Fitting a minibinder to a mixed surface on YtxJ

The site on YtxJ, a bacillithiol system redox-active protein from Bacteroidota, posed a problem of mixed chemistry. Greasy side chains from a helix and nearby strands lay among charged and hydrogen-bonding groups, and a 63-residue minibinder had to accommodate both.

Target sequence: MDFFDFSPSISLEDIEKRSEKRRQIILKHSTRCIISSMALRNLTQCDAEADCWVLDLLNHRELSNEISVRYQITHQSPQIILLHHGEVQLSASHEQITCELLTKDYGQ

Starting binder: GLSYQEMYDIAKEFYKQGKSAEELRERLKNEPIYVFLYANSYLSKLEAGATEEEMEEIVKIFQ

Co-folded model of the target and the binder:
């Protein structure tokens, strides 16, 4: 799995377009929260075929709100949103963020 | 890649030298973004007054 900084220079439309070729994960992450740091650790050890866009919640509140509105998913911290073929495939929060969720065969 | 102990060791060095988060980002620019996020979290905790004992316990959780 490859990791990228999700900055405001990257649009949700860009991530959706990228999801046509390879699964895209948005990770809402708080650097002050141990649960969030443990979720990130689980993802760094995952060999799933995906790109992971790490959104720093302390500095990108507006983008976090945009994500919640666009996908109609209530904000949680930490939270993942998995995109494939421009569509949300799953979301998970807190301790439910596991590598097993990403290695399941969704959308065969 | 860097271990969590190595990320913490870099953060300690930067804290002792009074270096900024921007300098830390430049130092780690060729690593995956999560390496900077962990190291900067450790640097921020040290700047907030976390003891070395407290930091070592935190780093142990991730090993």
């Amino acid at each position: 799995m490859d990791f990228f900084d999700f900055s405001p220079s990257i649009s949700l439309e860009d991530i959706e377009k990228r999801s046509e070729k390879r699964r895209q994960i948005i990770l809402k992450h708080s650097t002050r929260c141990i649960i969030s740091s443990m979720a990130l650790r689980n993802l760094t050890q995952c060999d799933a075929e995906a790109d992971c866009w790490v959104l720093d919640l302390l500095n990108h509140r507006e983008l976090s709100n945009e994500i919640s509105v666009r996908y109609q998913i209530t904000h949680q911290s930490p939270q993942i949103i998995l995109l494939h073929h421009g569509e949300v495939q799953l979301s998970a929060s807190h301790e439910q963020i596991t590598c097993e969720l990403l290695t399941k065969d969704y959308g065969q | 890649g860097l271990s969590y102990q190595e990320m913490y060791d870099i953060a300690k060095e930067f804290y002792k030298q009074g270096k900024s988060a921007e300098e830390l980002r430049e130092r780690l620019k060729n690593e995956p973004i999560y390496v900077f996020l962990y190291a900067n979290s450790y640097l921020s905790k040290l700047e907030a007054g976390a003891t070395e004992e407290e930091m070592e316990e935190i780093v142990k959780i991730f090993q």

The binder's third helix made most of the initial contacts. Its I33 rested on target strand residues F3, F4 and D5, its Y34 on target F3, L40 and T44, and its L37 on target T31 and V54. Binder Y38 and S41 formed hydrogen bonds to the target backbone, while binder Y4 and F62 reached target R41 from other helices.

Every structure and binding effect here was computed and would need confirming by experiment. Each variant was built on the baseline, meaning the best design so far, and compared with it. All substitutions were in the binder.

1. The Y4D, S41N and K45Q variant showed poorer predicted binding. Originally, binder Y4 lay against target R41, binder S41 hydrogen-bonded to the backbone of target T31, and binder K45 grazed that threonine. The variant had no reliable placement on the target, so its contacts were unknown. Aspartate might seem a natural partner for arginine, but no benefit emerged in this combination.

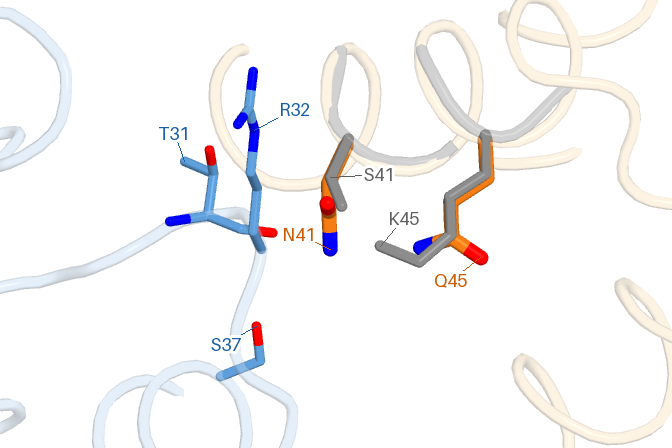
S41N and K45Q near target T31, R32 and S37, overlaid on the earlier pose, with old side chains gray, new ones orange and target residues blue. Dashes in these pictures mark polar contacts in a single prediction; only those that persist from model to model count as bonds in the text.

2. With R25E, Y34Q and Y38K in place, modelled binding was weaker than for the baseline. No dependable complex emerged. Flexible polar chains had replaced both binder rings that covered target L40, and glutamate sat near target D5. Lost hydrophobic contact and charge repulsion were both plausible causes.

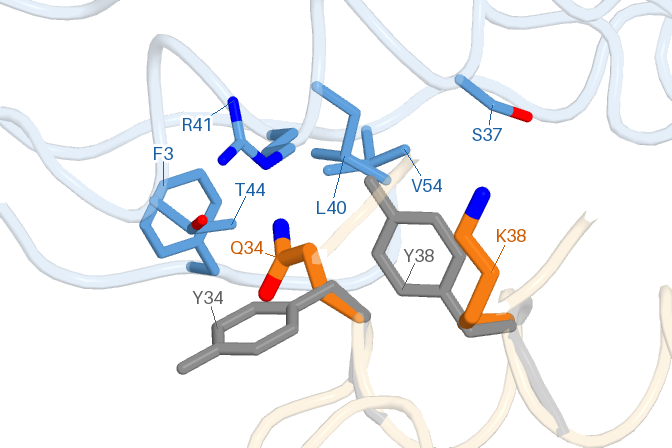
Y38K and Y34Q overlaid on the earlier pose, near target F3, S37, L40, R41 and T44.

3. Together, Y34K, L37Y and F62Y were expected to weaken the complex. The original residues had covered largely nonpolar surface, with binder F62 lying across target I34, S37, M38 and R41. Added charge, bulk or hydroxyl groups may have suited that surface poorly, but the variant's position was too uncertain to tell.

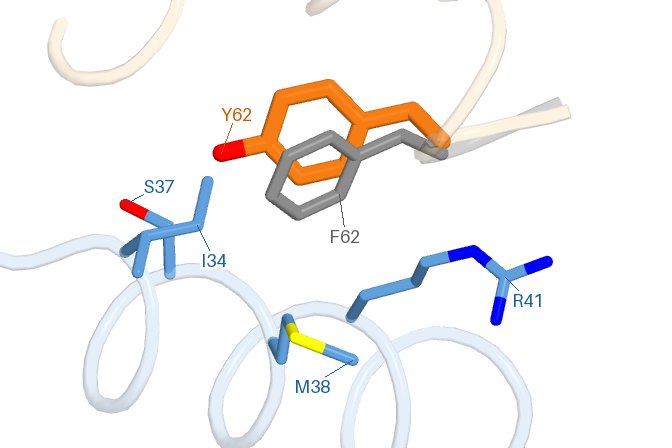
F62Y overlaid on the earlier pose, beside target I34, S37, M38 and R41.

4. The predicted affinity of the Y4E and Y38E variant was lower than the baseline's. Both tyrosines had contacted target R41, yet two acids in their place yielded no well-defined complex. Arginine also offers a hydrocarbon stem and a flat face for packing, which the rings may have used better.

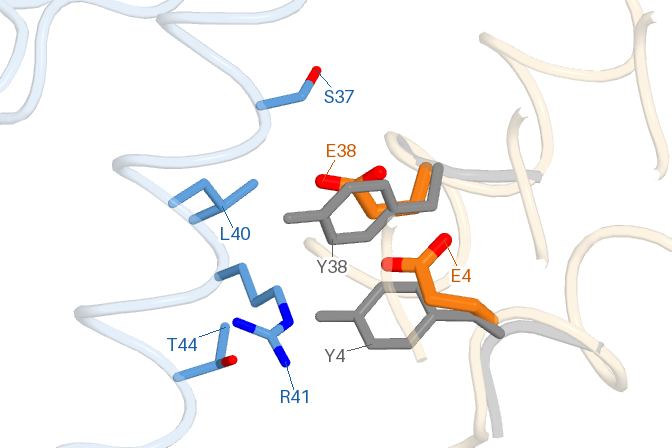
Y38E and Y4E overlaid on the earlier pose, near target S37, L40, R41 and T44.

5. Introduced together, Y38F, K45Q and I58Q were a predicted improvement for binding. Binder F38 gave up the tyrosine's hydrogen bonds to the backbone of target S37 and R41, and packed against those residues and L40. Binder Q58 reached target I34, where isoleucine had made no lasting contact, while binder Q45 only brushed target T31 and R32. Binder L37 also gained contact with target L40, and binder S41 and S44 formed hydrogen bonds to target S37 and R32, respectively. The credit could not be divided from this variant alone, and all three substitutions entered the baseline.

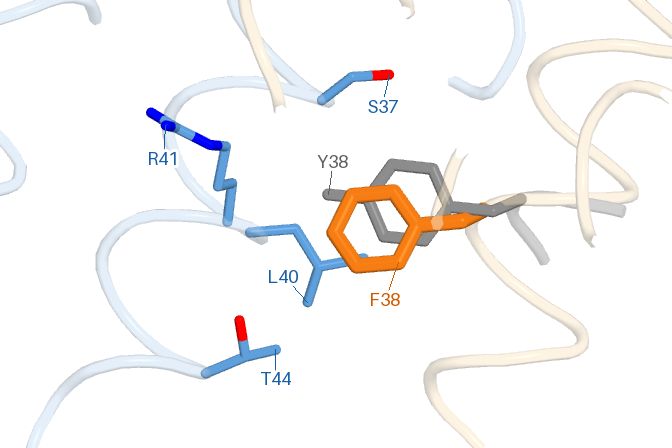
Y38F among target S37, L40, R41 and T44.

6. Y4I, I61Q and F62V were expected to lower affinity. All three original residues had touched target R41, although I61 did so only lightly. Binder F62 had also covered target S37 and M38 and hydrogen-bonded to R41 through its backbone. The variant could not be placed with confidence, perhaps because the smaller side chains left this helix poorly covered.

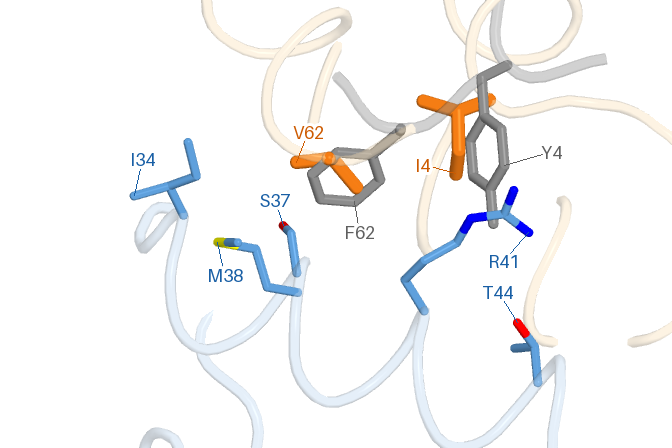
F62V and Y4I near target I34, S37, M38, R41 and T44.

7. The I33P, F38Y and Q58I variant showed far poorer predicted binding. Its arrangement on the target was unresolved. It reversed two recent substitutions and put proline where binder I33 had met target F3, F4 and D5. Proline can distort a helix, though it is often tolerated near the start of one, so the blame remained open.

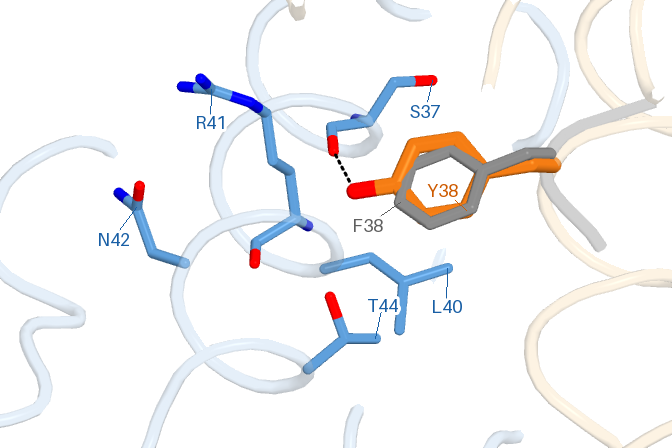
F38Y beside target S37, L40, R41, N42 and T44.

8. With P32K in place, computed binding was weaker than for the baseline. Binder P32 sat in a loop without steady target contact, and the variant gave no trustworthy pose, so contacts did not explain the loss. The rigid proline may have helped position the third helix.

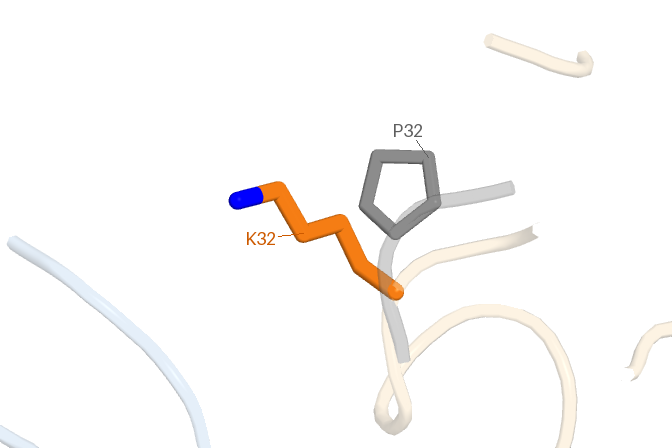
P32K, with no target residue close enough to be drawn.

9. F38L with Q45F was expected to weaken the complex greatly. Leucine replaced the ring lying on target S37, L40 and R41, and a large hydrophobe appeared beside polar target T31 and R32. Either could have spoiled the fit, and no credible complex was available to distinguish them.

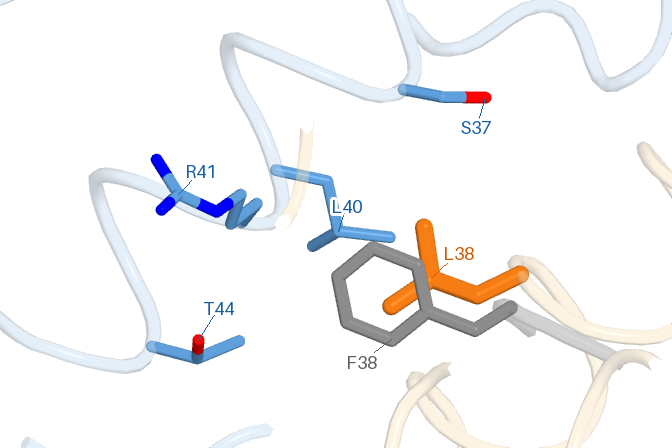
F38L near target S37, L40, R41 and T44.

10. The F38Y variant's predicted affinity was far lower than the baseline's. Adding back a single hydroxyl left the binder without a reliable pose, isolating the value of phenylalanine in this background. Tyrosine had hydrogen-bonded to the target in the starting design, but the revised packing against target S37, L40 and R41 may have left no suitable place for its polar tip.

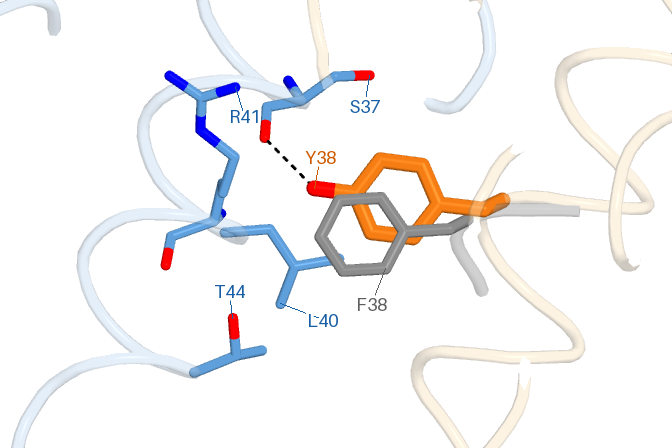
F38Y alongside target S37, L40, R41 and T44.

11. Introduced into this binder, Y4H was roughly neutral for predicted binding. Histidine only skimmed target R41, where tyrosine had packed against it. Binder Q63 gained a backbone hydrogen bond to that arginine, while binder S44 lost its bond to target R32. These shifts may have offset each other, and Y4 was kept.

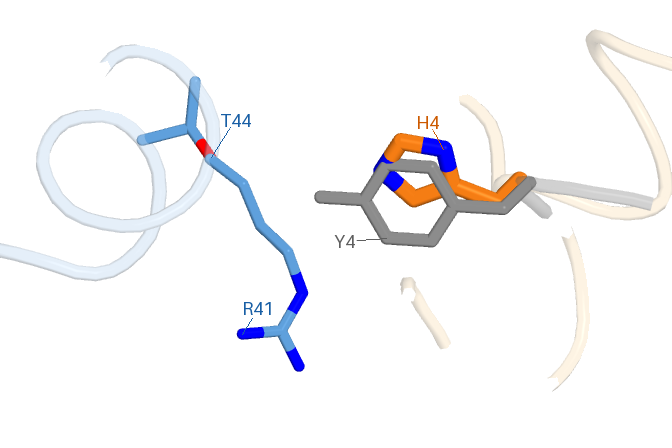
Y4H near target R41 and T44.

12. I33A and Y42F were expected to raise affinity. Binder A33 made only faint contact with target F3 and F4, and position 42 had no steady target contact in either form. Binder L37 gained target D5 but lost L40, and binder Y34 lost its packing on target F3 and T44. Meanwhile, binder S41 hydrogen-bonded to target H29 and binder A48 met target R32. The smaller alanine may have let the helix settle differently, although neither substitution was tested alone. Both were carried forward.

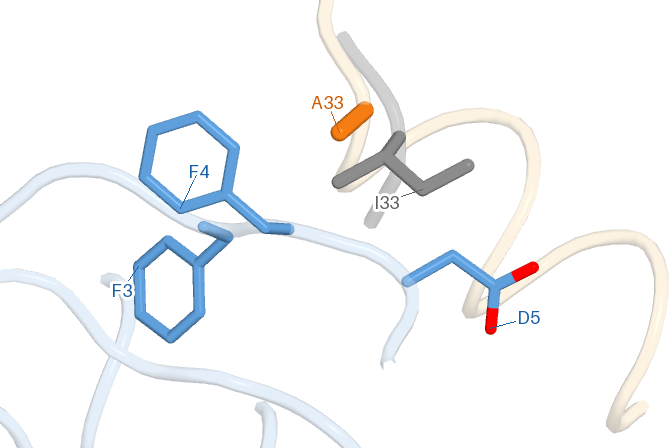
I33A facing target F3, F4 and D5.

13. The Y34I variant showed far better predicted binding. In the baseline, binder Y34 had merely grazed target T44, whereas isoleucine packed against target F3, L40 and T44. A compact, branched hydrophobe apparently fitted this patch between strand and helix better than a long ring. The gain came despite the loss of the hydrogen bond from binder S44 to target R32, and this variant became the baseline.

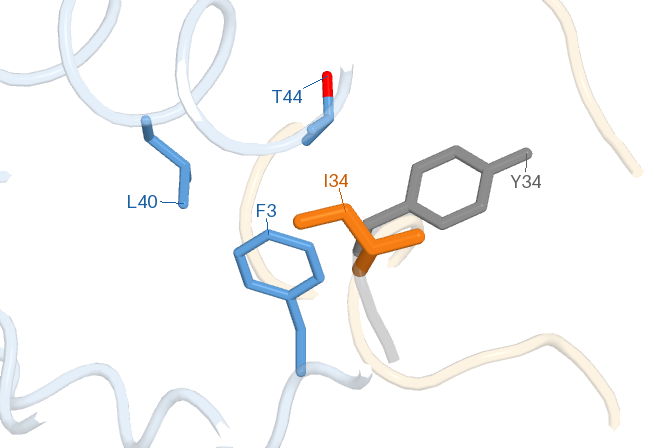
Y34I among target F3, L40 and T44.

14. With R25K in place, modelled binding was about the same as for the baseline. Binder R25 had by now formed a salt bridge with target D5, and lysine preserved it. Either positive side chain seemed adequate, and arginine stayed.

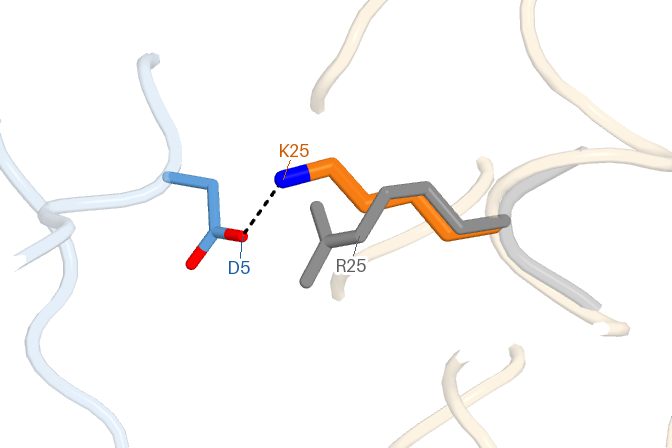
R25K beside target D5.

15. R25Y, A33Q and S41L were expected to weaken the complex severely. They removed the charge paired with target D5, added bulk near target F3 and F4, and eliminated the hydroxyl bonded to target H29. The resulting geometry was too uncertain to show which mattered most.

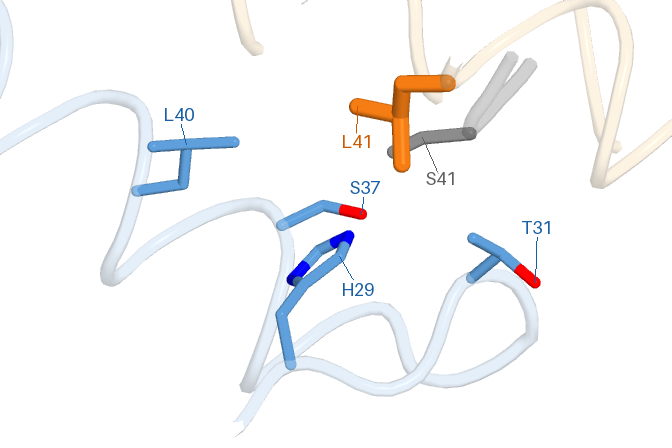
S41L near target H29, T31, S37 and L40.

16. The predicted affinity of the L37Y and F38V variant was far below the baseline's. Binder L37 had fitted against target D5 and V54, and binder F38 against target L40, R41 and T44. No convincing pose remained. Tyrosine may have crowded the first patch, while valine may have underfilled the second.

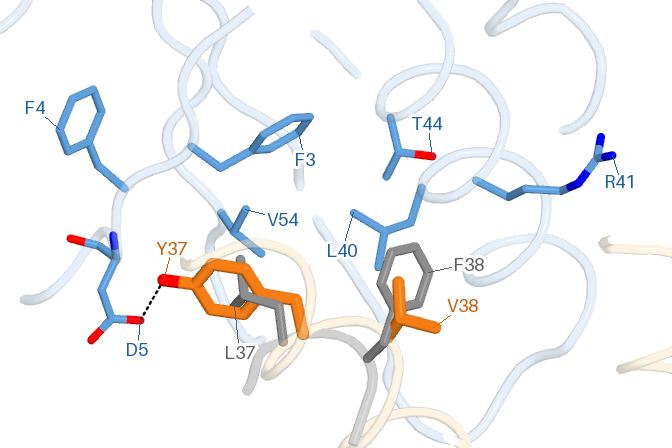
L37Y and F38V near target F3, D5, L40, R41, T44 and V54.

17. Introduced alone, S41L was a large setback for predicted binding. Leucine packed against target H29, T31 and S37 but could not keep serine's hydrogen bond to H29. Binder Q58 traded its packing on target I34 for a hydrogen bond to target S37, binder S44 bonded to target R32 again, and binder I61 reached target M38. These new contacts did not compensate, suggesting that this polar spot suited a small hydroxyl better than a bulky hydrophobe.

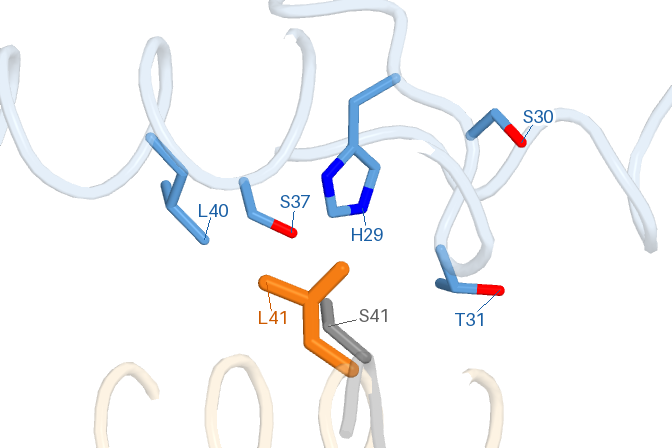
S41L among target H29, S30, T31, S37 and L40.

The best design overall was variant 13, carrying I33A, Y34I, Y38F, Y42F, K45Q and I58Q. Its predicted binding was far better than the starting binder's, and its interface was modelled with confidence.

Final binder: GLSYQEMYDIAKEFYKQGKSAEELRERLKNEPAIVFLFANSFLSQLEAGATEEEMEEQVKIFQ

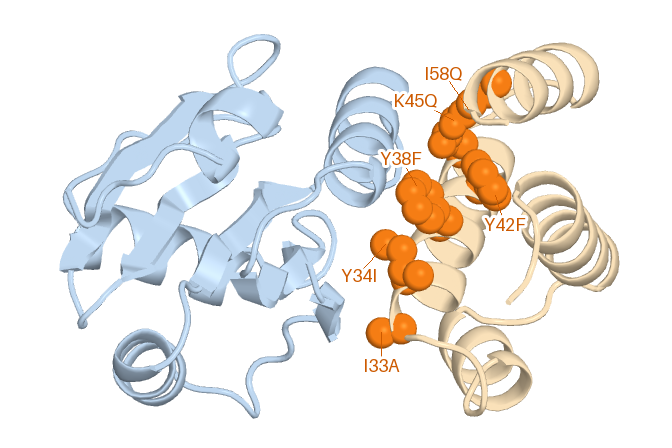
The whole final complex, with the target pale blue, the binder pale orange and side chains that differ from the start as orange spheres.

The predictions favored a hydrophobic center with well-placed polar partners around it. Single substitutions gave the clearest support for three binder positions: isoleucine at 34 against target F3, L40 and T44, phenylalanine at 38 against target L40, R41 and T44, and serine at 41 bonded to target H29. Either arginine or lysine served at binder position 25 opposite target D5.

Support was less direct for binder L37 on target D5 and V54, F62 on target S37, M38 and R41, Q58 on target I34, and a small residue at 33. Binder S44, Q45 and A48 lined the target's T31–R32 loop, and binder position 4 tolerated either tyrosine or histidine.

In the backgrounds tested, the predictions disfavored tyrosine at binder positions 34 and 38, leucine at 41 and lysine in place of P32. Charged replacements for the binder's interface rings also fared poorly, although these were only tested in combinations.